Biochemist: The target is a DUF3107 family protein from Corynebacterium: MSVDIKIGFVGSQRELAIASREERDALNNKISAALTADGESVLELDDTVGHRYLIRTSRIAWVEVGEGHSRQVGFIGN

The starting nanobody is: QVKLQESGGGLVQPGGSLRLSCASSVPLSSLDAMGWYRQAPGKQRELVAGIYSDGSTEYADSVKGRFTISRDDAKNTVFLQMNSLTTEDTAVYYCNAIEPRGGASFAYWGQGTQVTVSS

In silico complex, binder last:
Amino acid sequence: MSVDIKIGFVGSQRELAIASREERDALNNKISAALTADGESVLELDDTVGHRYLIRTSRIAWVEVGEGHSRQVGFIGN
Amino acid sequence: QVKLQESGGGLVQPGGSLRLSCASSVPLSSLDAMGWYRQAPGKQRELVAGIYSDGSTEYADSVKGRFTISRDDAKNTVFLQMNSLTTEDTAVYYCNAIEPRGGASFAYWGQGTQVTVSS
């Protein structure tokens, strides 16, 4: 069972959704730490097929952490 | 990067019809889904209709039977036919597309097109 991470970016009409095999609590802690860090910081996330995402936290507007049972299509209420 | 361009919004009387278009900069076959959301002033953005790569559709309960989503793969365009419009349908309508990327996906949004239903 994967955890879905959705990321919105400052000044962008693009959202990134990542399926992760990391534990939910570990993800919550890592994301919270990245969002509260002062200055330049990088959030690292791994997807279920081995891609790593390095995201500059100054560009993150919001993050949603949810349960991963949607196929890769993410309409509201999936 | 996927770019989406909405068109077809405008002012219409109650009971009237309007057709929205959303042109994609990429083939629709490269997308998992496209759809329409709307946002009225002071409300959260809500799903109106979606169409998946397998041709299946979904609709908000408030628009079932009045709105029809369709796609034209040759034109890289998704349409929303809106019939029997009421003032409750007044909102900015946004096109949305979902591009798969392995264990991730990108969601893209258009800039929106205003629909105003008023007598």
């Amino acid at each position: 069972m994967s955890v879905d991470i959705k990321i919105g970016f400052v000044g962008s009409q693009r959202e990134l959704a990542i399926a992760s095999r990391e534990e939910r609590d570990a993800l919550n802690n890592k994301i919270s730490a990245a969002l509260t860090a002062d200055g330049e910081s990088v959030l690292e996330l791994d997807d279920t097929v081995g891609h790593r995402y390095l995201i500059r936290t100054s560009r993150i507007a919001w993050v949603e952490v949810g349960e991963g049972h949607s196929r890769q299509v993410g309409f509201i209420g999936n | 990067q996927v770019k989406l361009q909405e068109s077809g919004g405008g002012l219409v009387q109650p009971g009237g019809s309007l057709r929205l278009s959303c042109a994609s900069s990429v083939p629709l076959s490269s997308l998992d889904a496209m759809g329409w959301y709307r946002q009225a002033p002071g409300k959260q953005r809500e799903l109106v209709a979606g169409i998946y790569s397998d041709g299946s559709t979904e609709y908000a309960d408030s628009v079932k039977g009045r709105f029809t989503i369709s796609r034209d793969d040759a034109k890289n365009t998704v349409f929303l036919q809106m019939n029997s419009l009421t003032t409750e349908d007044t909102a900015v309508y946004y096109c949305n597309a979902i591009e798969p990327r392995g264990g991730a996906s990108f969601a893209y949004w258009g800039q929106g097109t205003q629909v105003t239903v008023s007598s």

Structural biologist: Every structure and binding outcome here is a computer prediction, not a measurement.

Biochemist: Numbering sequentially along each chain, what does F106R in the nanobody's CDR3 do?

Structural biologist: It is disfavored by the calculation. F106 packs against the target's R14 and L16, whereas the mutant has no reliable pose. Arginine probably suits neither the greasy leucine nor the positive charge of R14.

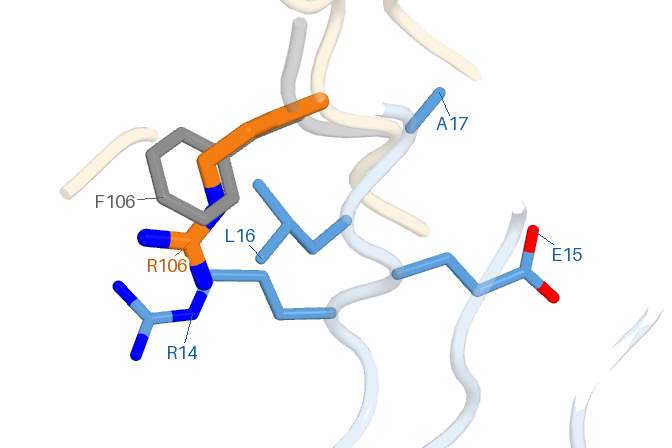
F106R overlaid on the earlier pose near R14 and L16, with the old side chain gray, the new one orange and target residues blue. Only one of the repeated predictions is pictured each time, with dashes for its possible hydrogen bonds; a bond that most other predictions lack is treated as absent in the text.

Biochemist: And F106W?

Structural biologist: Computed binding goes up. Tryptophan keeps the contacts with target R14 and L16 and adds F9 and E15, so the larger ring seems to cover this patch more fully. This mutant becomes the incumbent, the best design so far and the basis for further substitutions.

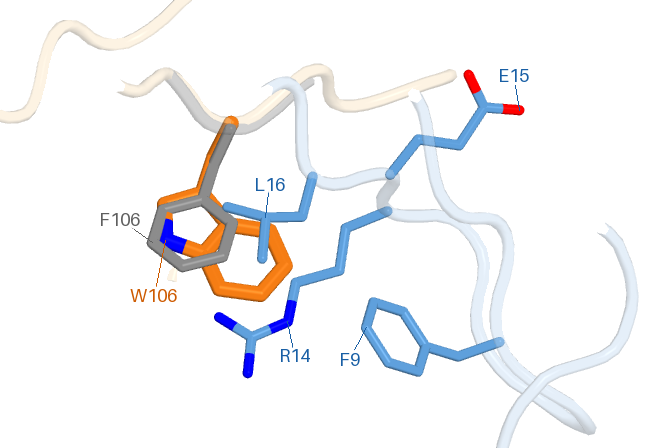
F106W with target F9, R14, E15 and L16.

Biochemist: What about G102E, G103R and S105P together, all in CDR3?

Structural biologist: They are expected to reduce affinity sharply. In the incumbent, G102 grazes target V49, while G103 and S105 pair backbone to backbone with target A19 and A17. The mutant cannot be placed with confidence. Proline lacks an amide hydrogen and could break that pairing, but the three effects cannot be separated.

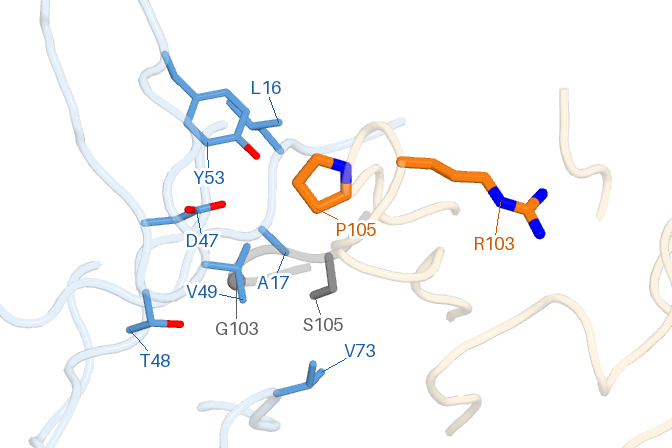
S105P and G103R near target A17, D47 and V49.

Biochemist: How does A107I in CDR3 fare?

Structural biologist: The calculation favors it. Alanine offers a backbone hydrogen bond to target E15; isoleucine retains it and also packs against K6, E15 and A17. Its branched side chain suits a strand and probably covers the nonpolar stems of the charged residues. It is carried forward.

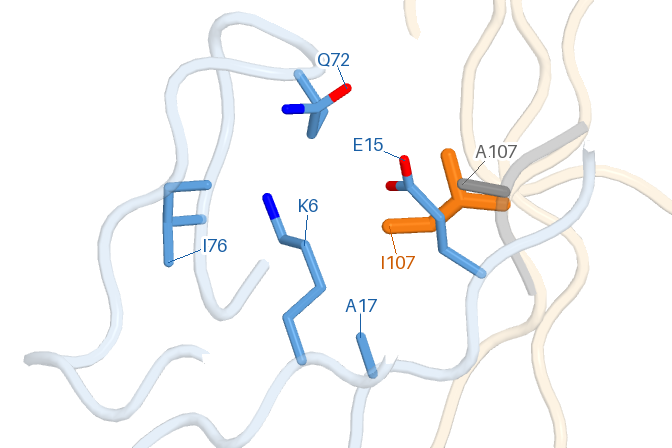
A107I with target K6, E15 and A17.

Biochemist: What does G103M do?

Structural biologist: Computed binding goes down. The glycine's backbone hydrogen-bonds to target A19 and D47. Methionine loses those bonds and rests against D47 and V49 instead, apparently a poor exchange.

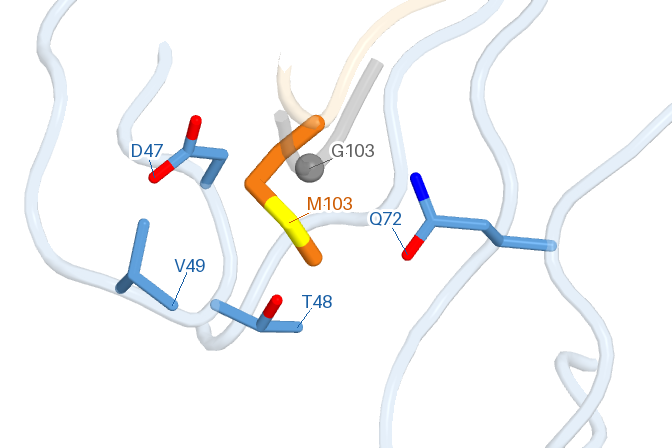
G103M near target D47 and V49.

Biochemist: And P100R, earlier in CDR3?

Structural biologist: It is expected to enhance affinity and joins the incumbent. Proline has no lasting contact with the target, but arginine hydrogen-bonds to its Q72, and the nanobody's Q1 now packs against target R14. The gain could come from these contacts or from freeing the loop of proline's constraint.

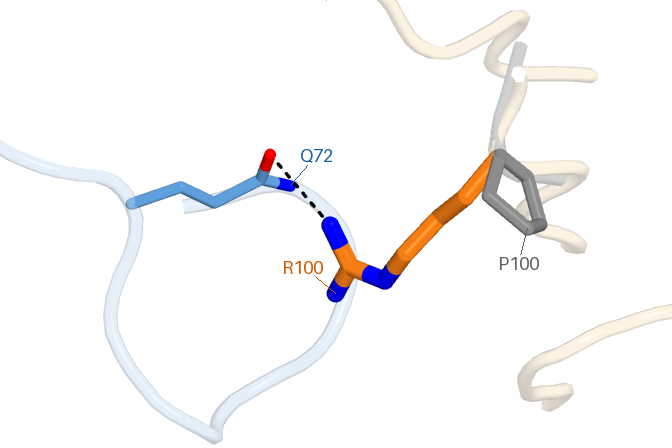
P100R with target Q72.

Biochemist: What happens with I107S?

Structural biologist: This mutant is disfavored. Serine preserves the backbone bond to target E15 but gives up isoleucine's packing on that residue, which suggests that the side chain matters here too.

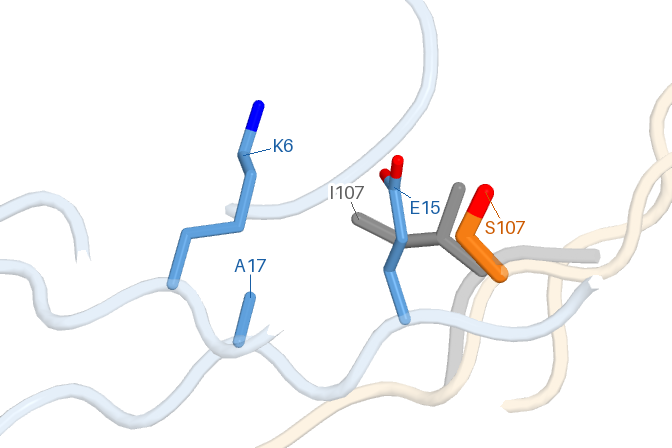
I107S near target K6, E15 and A17.

Biochemist: How about G35I in CDR1, with G50R and Y52D in CDR2?

Structural biologist: Computed binding is essentially unchanged, so the incumbent stays. Positions 35 and 50 make no stable target contact before or after. Y52's light touch on target G74 and F75 disappears, as does the packing of framework L47 on F75. These contacts may contribute little.

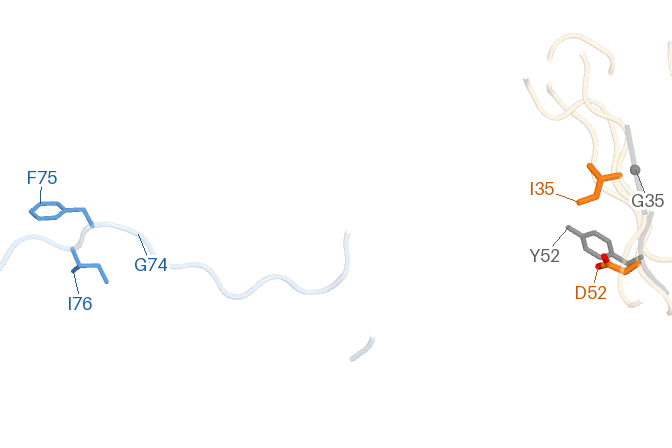
Y52D and G35I near target G74, F75 and I76.

Biochemist: And I107D?

Structural biologist: The calculation strongly disfavors it. The backbone bond to target E15 survives, but the packing is gone and aspartate brings a negative charge close to that glutamate. Repulsion would explain why it fares worse than serine.

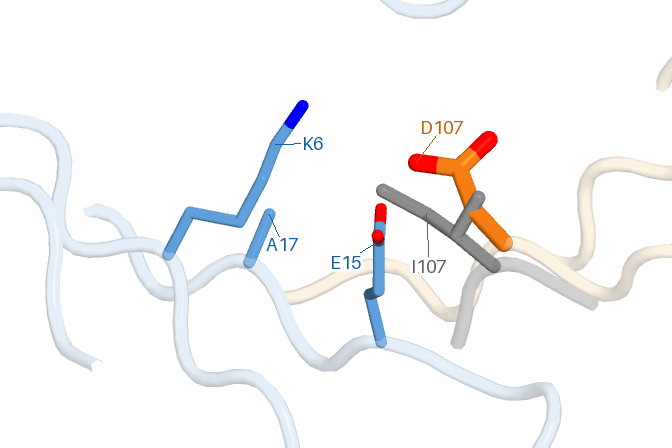
I107D near target K6, E15 and A17.

Biochemist: What comes of combining A33I in CDR1 with G103N and A104G in CDR3?

Structural biologist: Computed binding falls steeply, and no dependable pose emerges. In the incumbent, A33 has no consistent target contact, but G103 bonds to target A19 and D47, and A104 packs against target I18 and Y53. Disturbing those two CDR3 residues is a plausible cause, though no one substitution can be blamed.

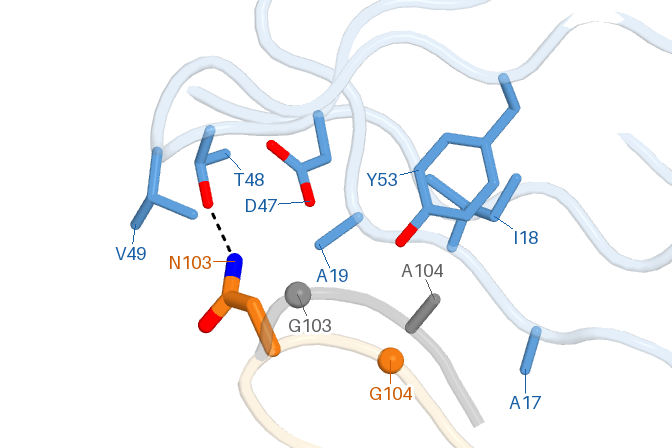
G103N and A104G near target I18, A19, D47 and Y53.

Biochemist: What about M34V in CDR1?

Structural biologist: The calculation is indifferent, and M34 stays. Methionine makes no persistent contact and valine only brushes target F75, so the position seems peripheral.

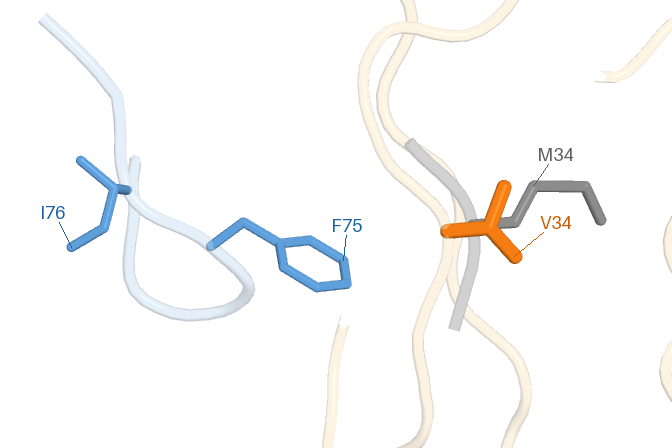
M34V near target F75 and I76.

Biochemist: And A33G with G102Y and G103R?

Structural biologist: A large drop in affinity is expected. G33 skims target I76, and Y102 packs on H51 where glycine only grazed D47 and V49. R103 lies against D47 and V49 without glycine's backbone bonds, and the nanobody's A104 loses target I18. This resembles G103M, although the other substitutions may add to the damage.

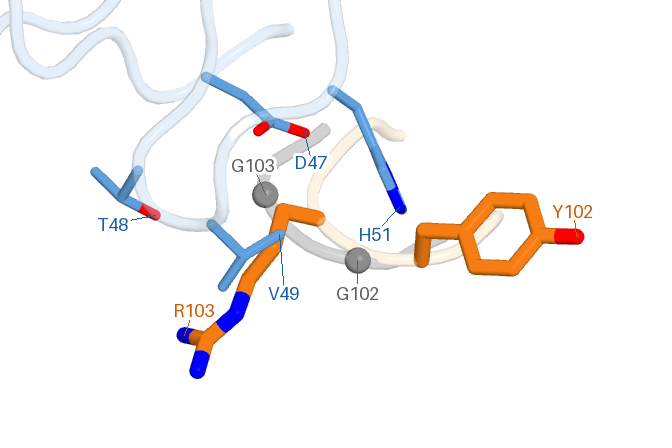
G103R and G102Y with target D47, V49 and H51.

Biochemist: How does A104E do alone?

Structural biologist: It is heavily disfavored. Alanine packs against target I18 and Y53. Glutamate packs against L16 and Y53 and even hydrogen-bonds to the tyrosine, but the I18 contact goes, along with the bond from the nanobody's G103 to target D47. I infer that a long, acidic side chain fits badly in this small, largely nonpolar site near an aspartate.

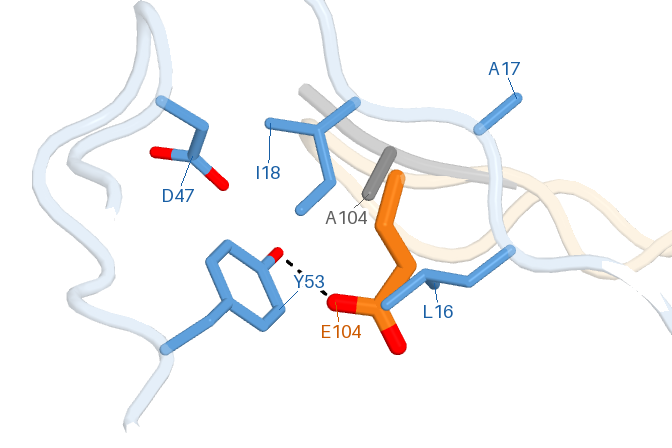
A104E with target L16, I18, D47 and Y53.

Biochemist: What about G50F, Y52R and S105Y?

Structural biologist: Computed binding declines. Unlike glycine, F50 packs on target G74 and F75, while R52 keeps just a faint touch on G74. Y105 retains the backbone bond to target A17 and adds packing there. The contacts don't explain the decline.

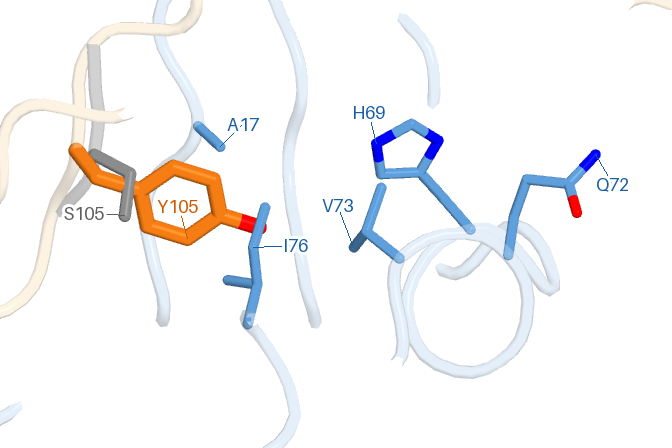
S105Y near target A17, Q72 and V73.

Biochemist: And G50F with R101N and A104P in CDR3?

Structural biologist: This combination is expected to weaken binding greatly. The pose shifts, F50 finds no steady contact, and N101 loses arginine's slight contact with target D47 and Y53. P104 trades target I18 for L16. The nanobody's Y108 gains a hydrogen bond to target R14, but G103 loses its bonds to A19 and D47. Proline may distort the pairing, though it isn't tested alone.

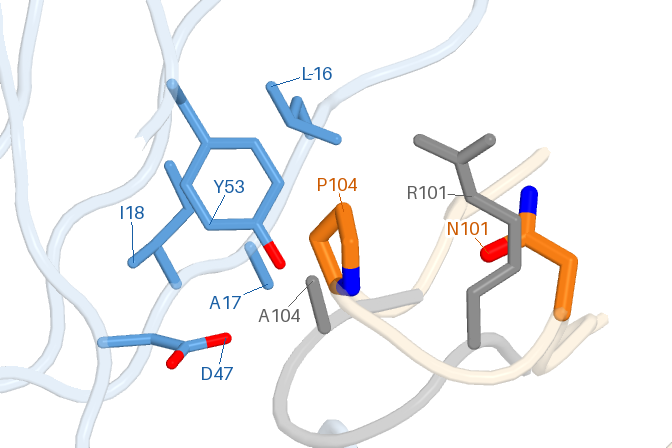
A104P and R101N near target L16, I18, D47 and Y53.

Biochemist: What do R101G, S105Q and I107W give?

Structural biologist: A much lower computed affinity. G101 merely brushes target Y53, and Q105 and W107 keep the backbone bonds to A17 and E15. Tryptophan packs on target K6 and I76 as well as E15, while the nanobody's Q1 loses target R14. Nothing here clearly accounts for so large a fall.

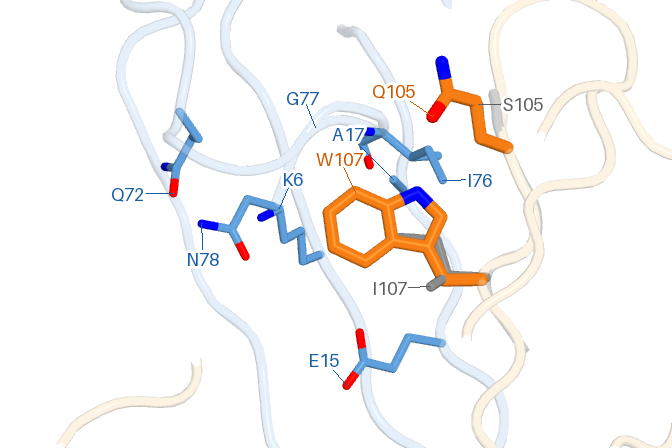
I107W and S105Q with target K6, E15, A17 and I76.

Biochemist: And R100H?

Structural biologist: Computed binding holds about level, and arginine is retained. Histidine gives up the hydrogen bond to target Q72 and only grazes V73. That bond therefore looks dispensable, and the earlier gain may owe more to removing proline.

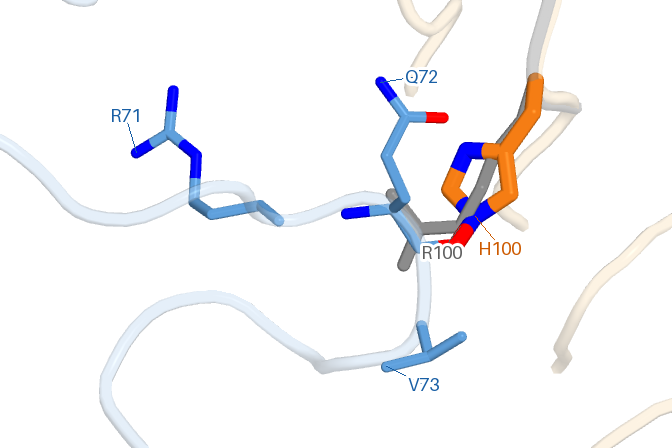
R100H near target Q72 and V73.

Biochemist: What does G103E do?

Structural biologist: The calculation disfavors it. Glutamate packs on target D47 and V49 and hydrogen-bonds to T48, but glycine's backbone bonds to A19 and D47 are lost. Uncharged methionine loses them too, so simply having a side chain here is probably the trouble.

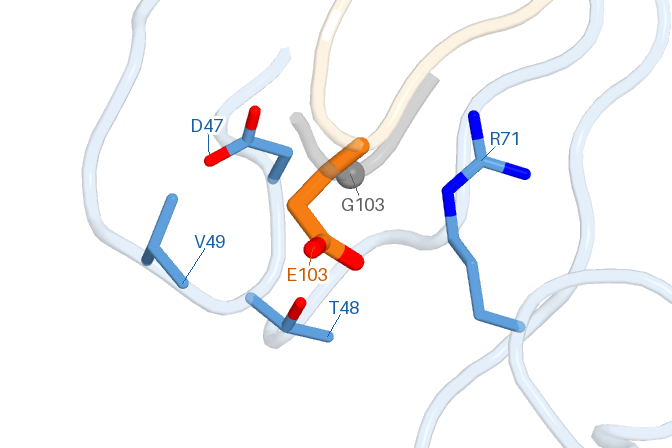
G103E with target D47, T48 and V49.

Biochemist: How about Y52R and S105A, with Y108T in CDR3?

Structural biologist: Computed binding rises, making this the incumbent. R52 packs on target I76, where tyrosine only brushed G74 and F75. A105 keeps the backbone bond to A17 and packs on V73, and T108 touches R14 as tyrosine did. Elsewhere in the nanobody, E99 gains a salt bridge to target R14, L47 moves from target F75 to I76, and I107 loses its packing on E15. The smaller threonine may make room for the salt bridge, but the credit belongs to the set.

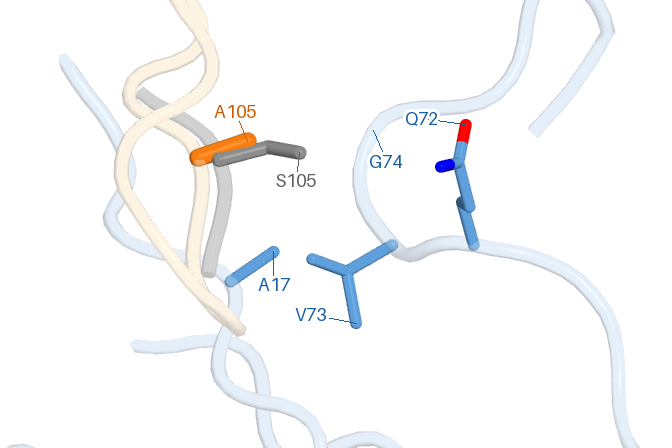
S105A with target A17 and V73.

Biochemist: Which design is best overall?

Structural biologist: That one, carrying Y52R, P100R, S105A, F106W, A107I and Y108T. Its interface is predicted with confidence, and its computed binding is far better than at the start: QVKLQESGGGLVQPGGSLRLSCASSVPLSSLDAMGWYRQAPGKQRELVAGIRSDGSTEYADSVKGRFTISRDDAKNTVFLQMNSLTTEDTAVYYCNAIERRGGAAWITWGQGTQVTVSS

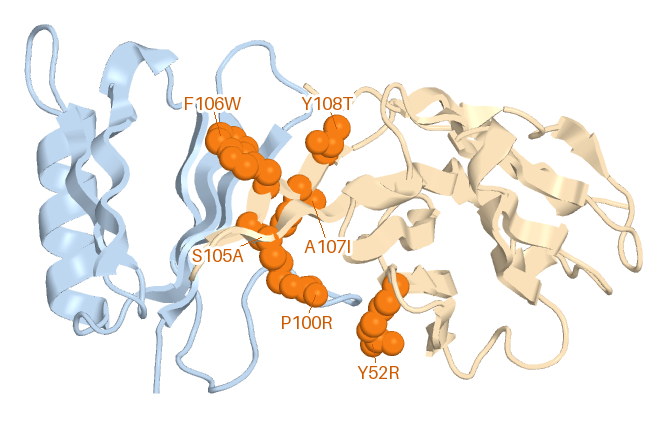
The final complex, with the target pale blue, the nanobody pale orange and the changed side chains as orange spheres.

Biochemist: So what does this target want from a binder?

Structural biologist: The predictions favor a CDR3 that lies alongside the target's strand, with nanobody residues 103, 105, 107 and 109 bonding to the backbone of target A19, A17, E15 and Q13. They favor glycine at 103, alanine at 104 against target I18 and Y53, a large aromatic at 106 over F9, R14 and L16, and a branched hydrophobic residue at 107. Arginine and histidine serve about equally at 100.

The best design also has small residues at 105 and 108, pairs its E99 with target R14, and holds the target's G74 to G77 stretch with A33, Y37, L47, R52 and I98, though none of these contributions is isolated.

The predictions argue against a side chain at 103, glutamate at 104, arginine at 106, and serine or especially aspartate at 107. Proline at 104 or 105 is suspect, but appears only in combinations. Above all, added side-chain contacts do not compensate in these models for losing the backbone bonds around G103.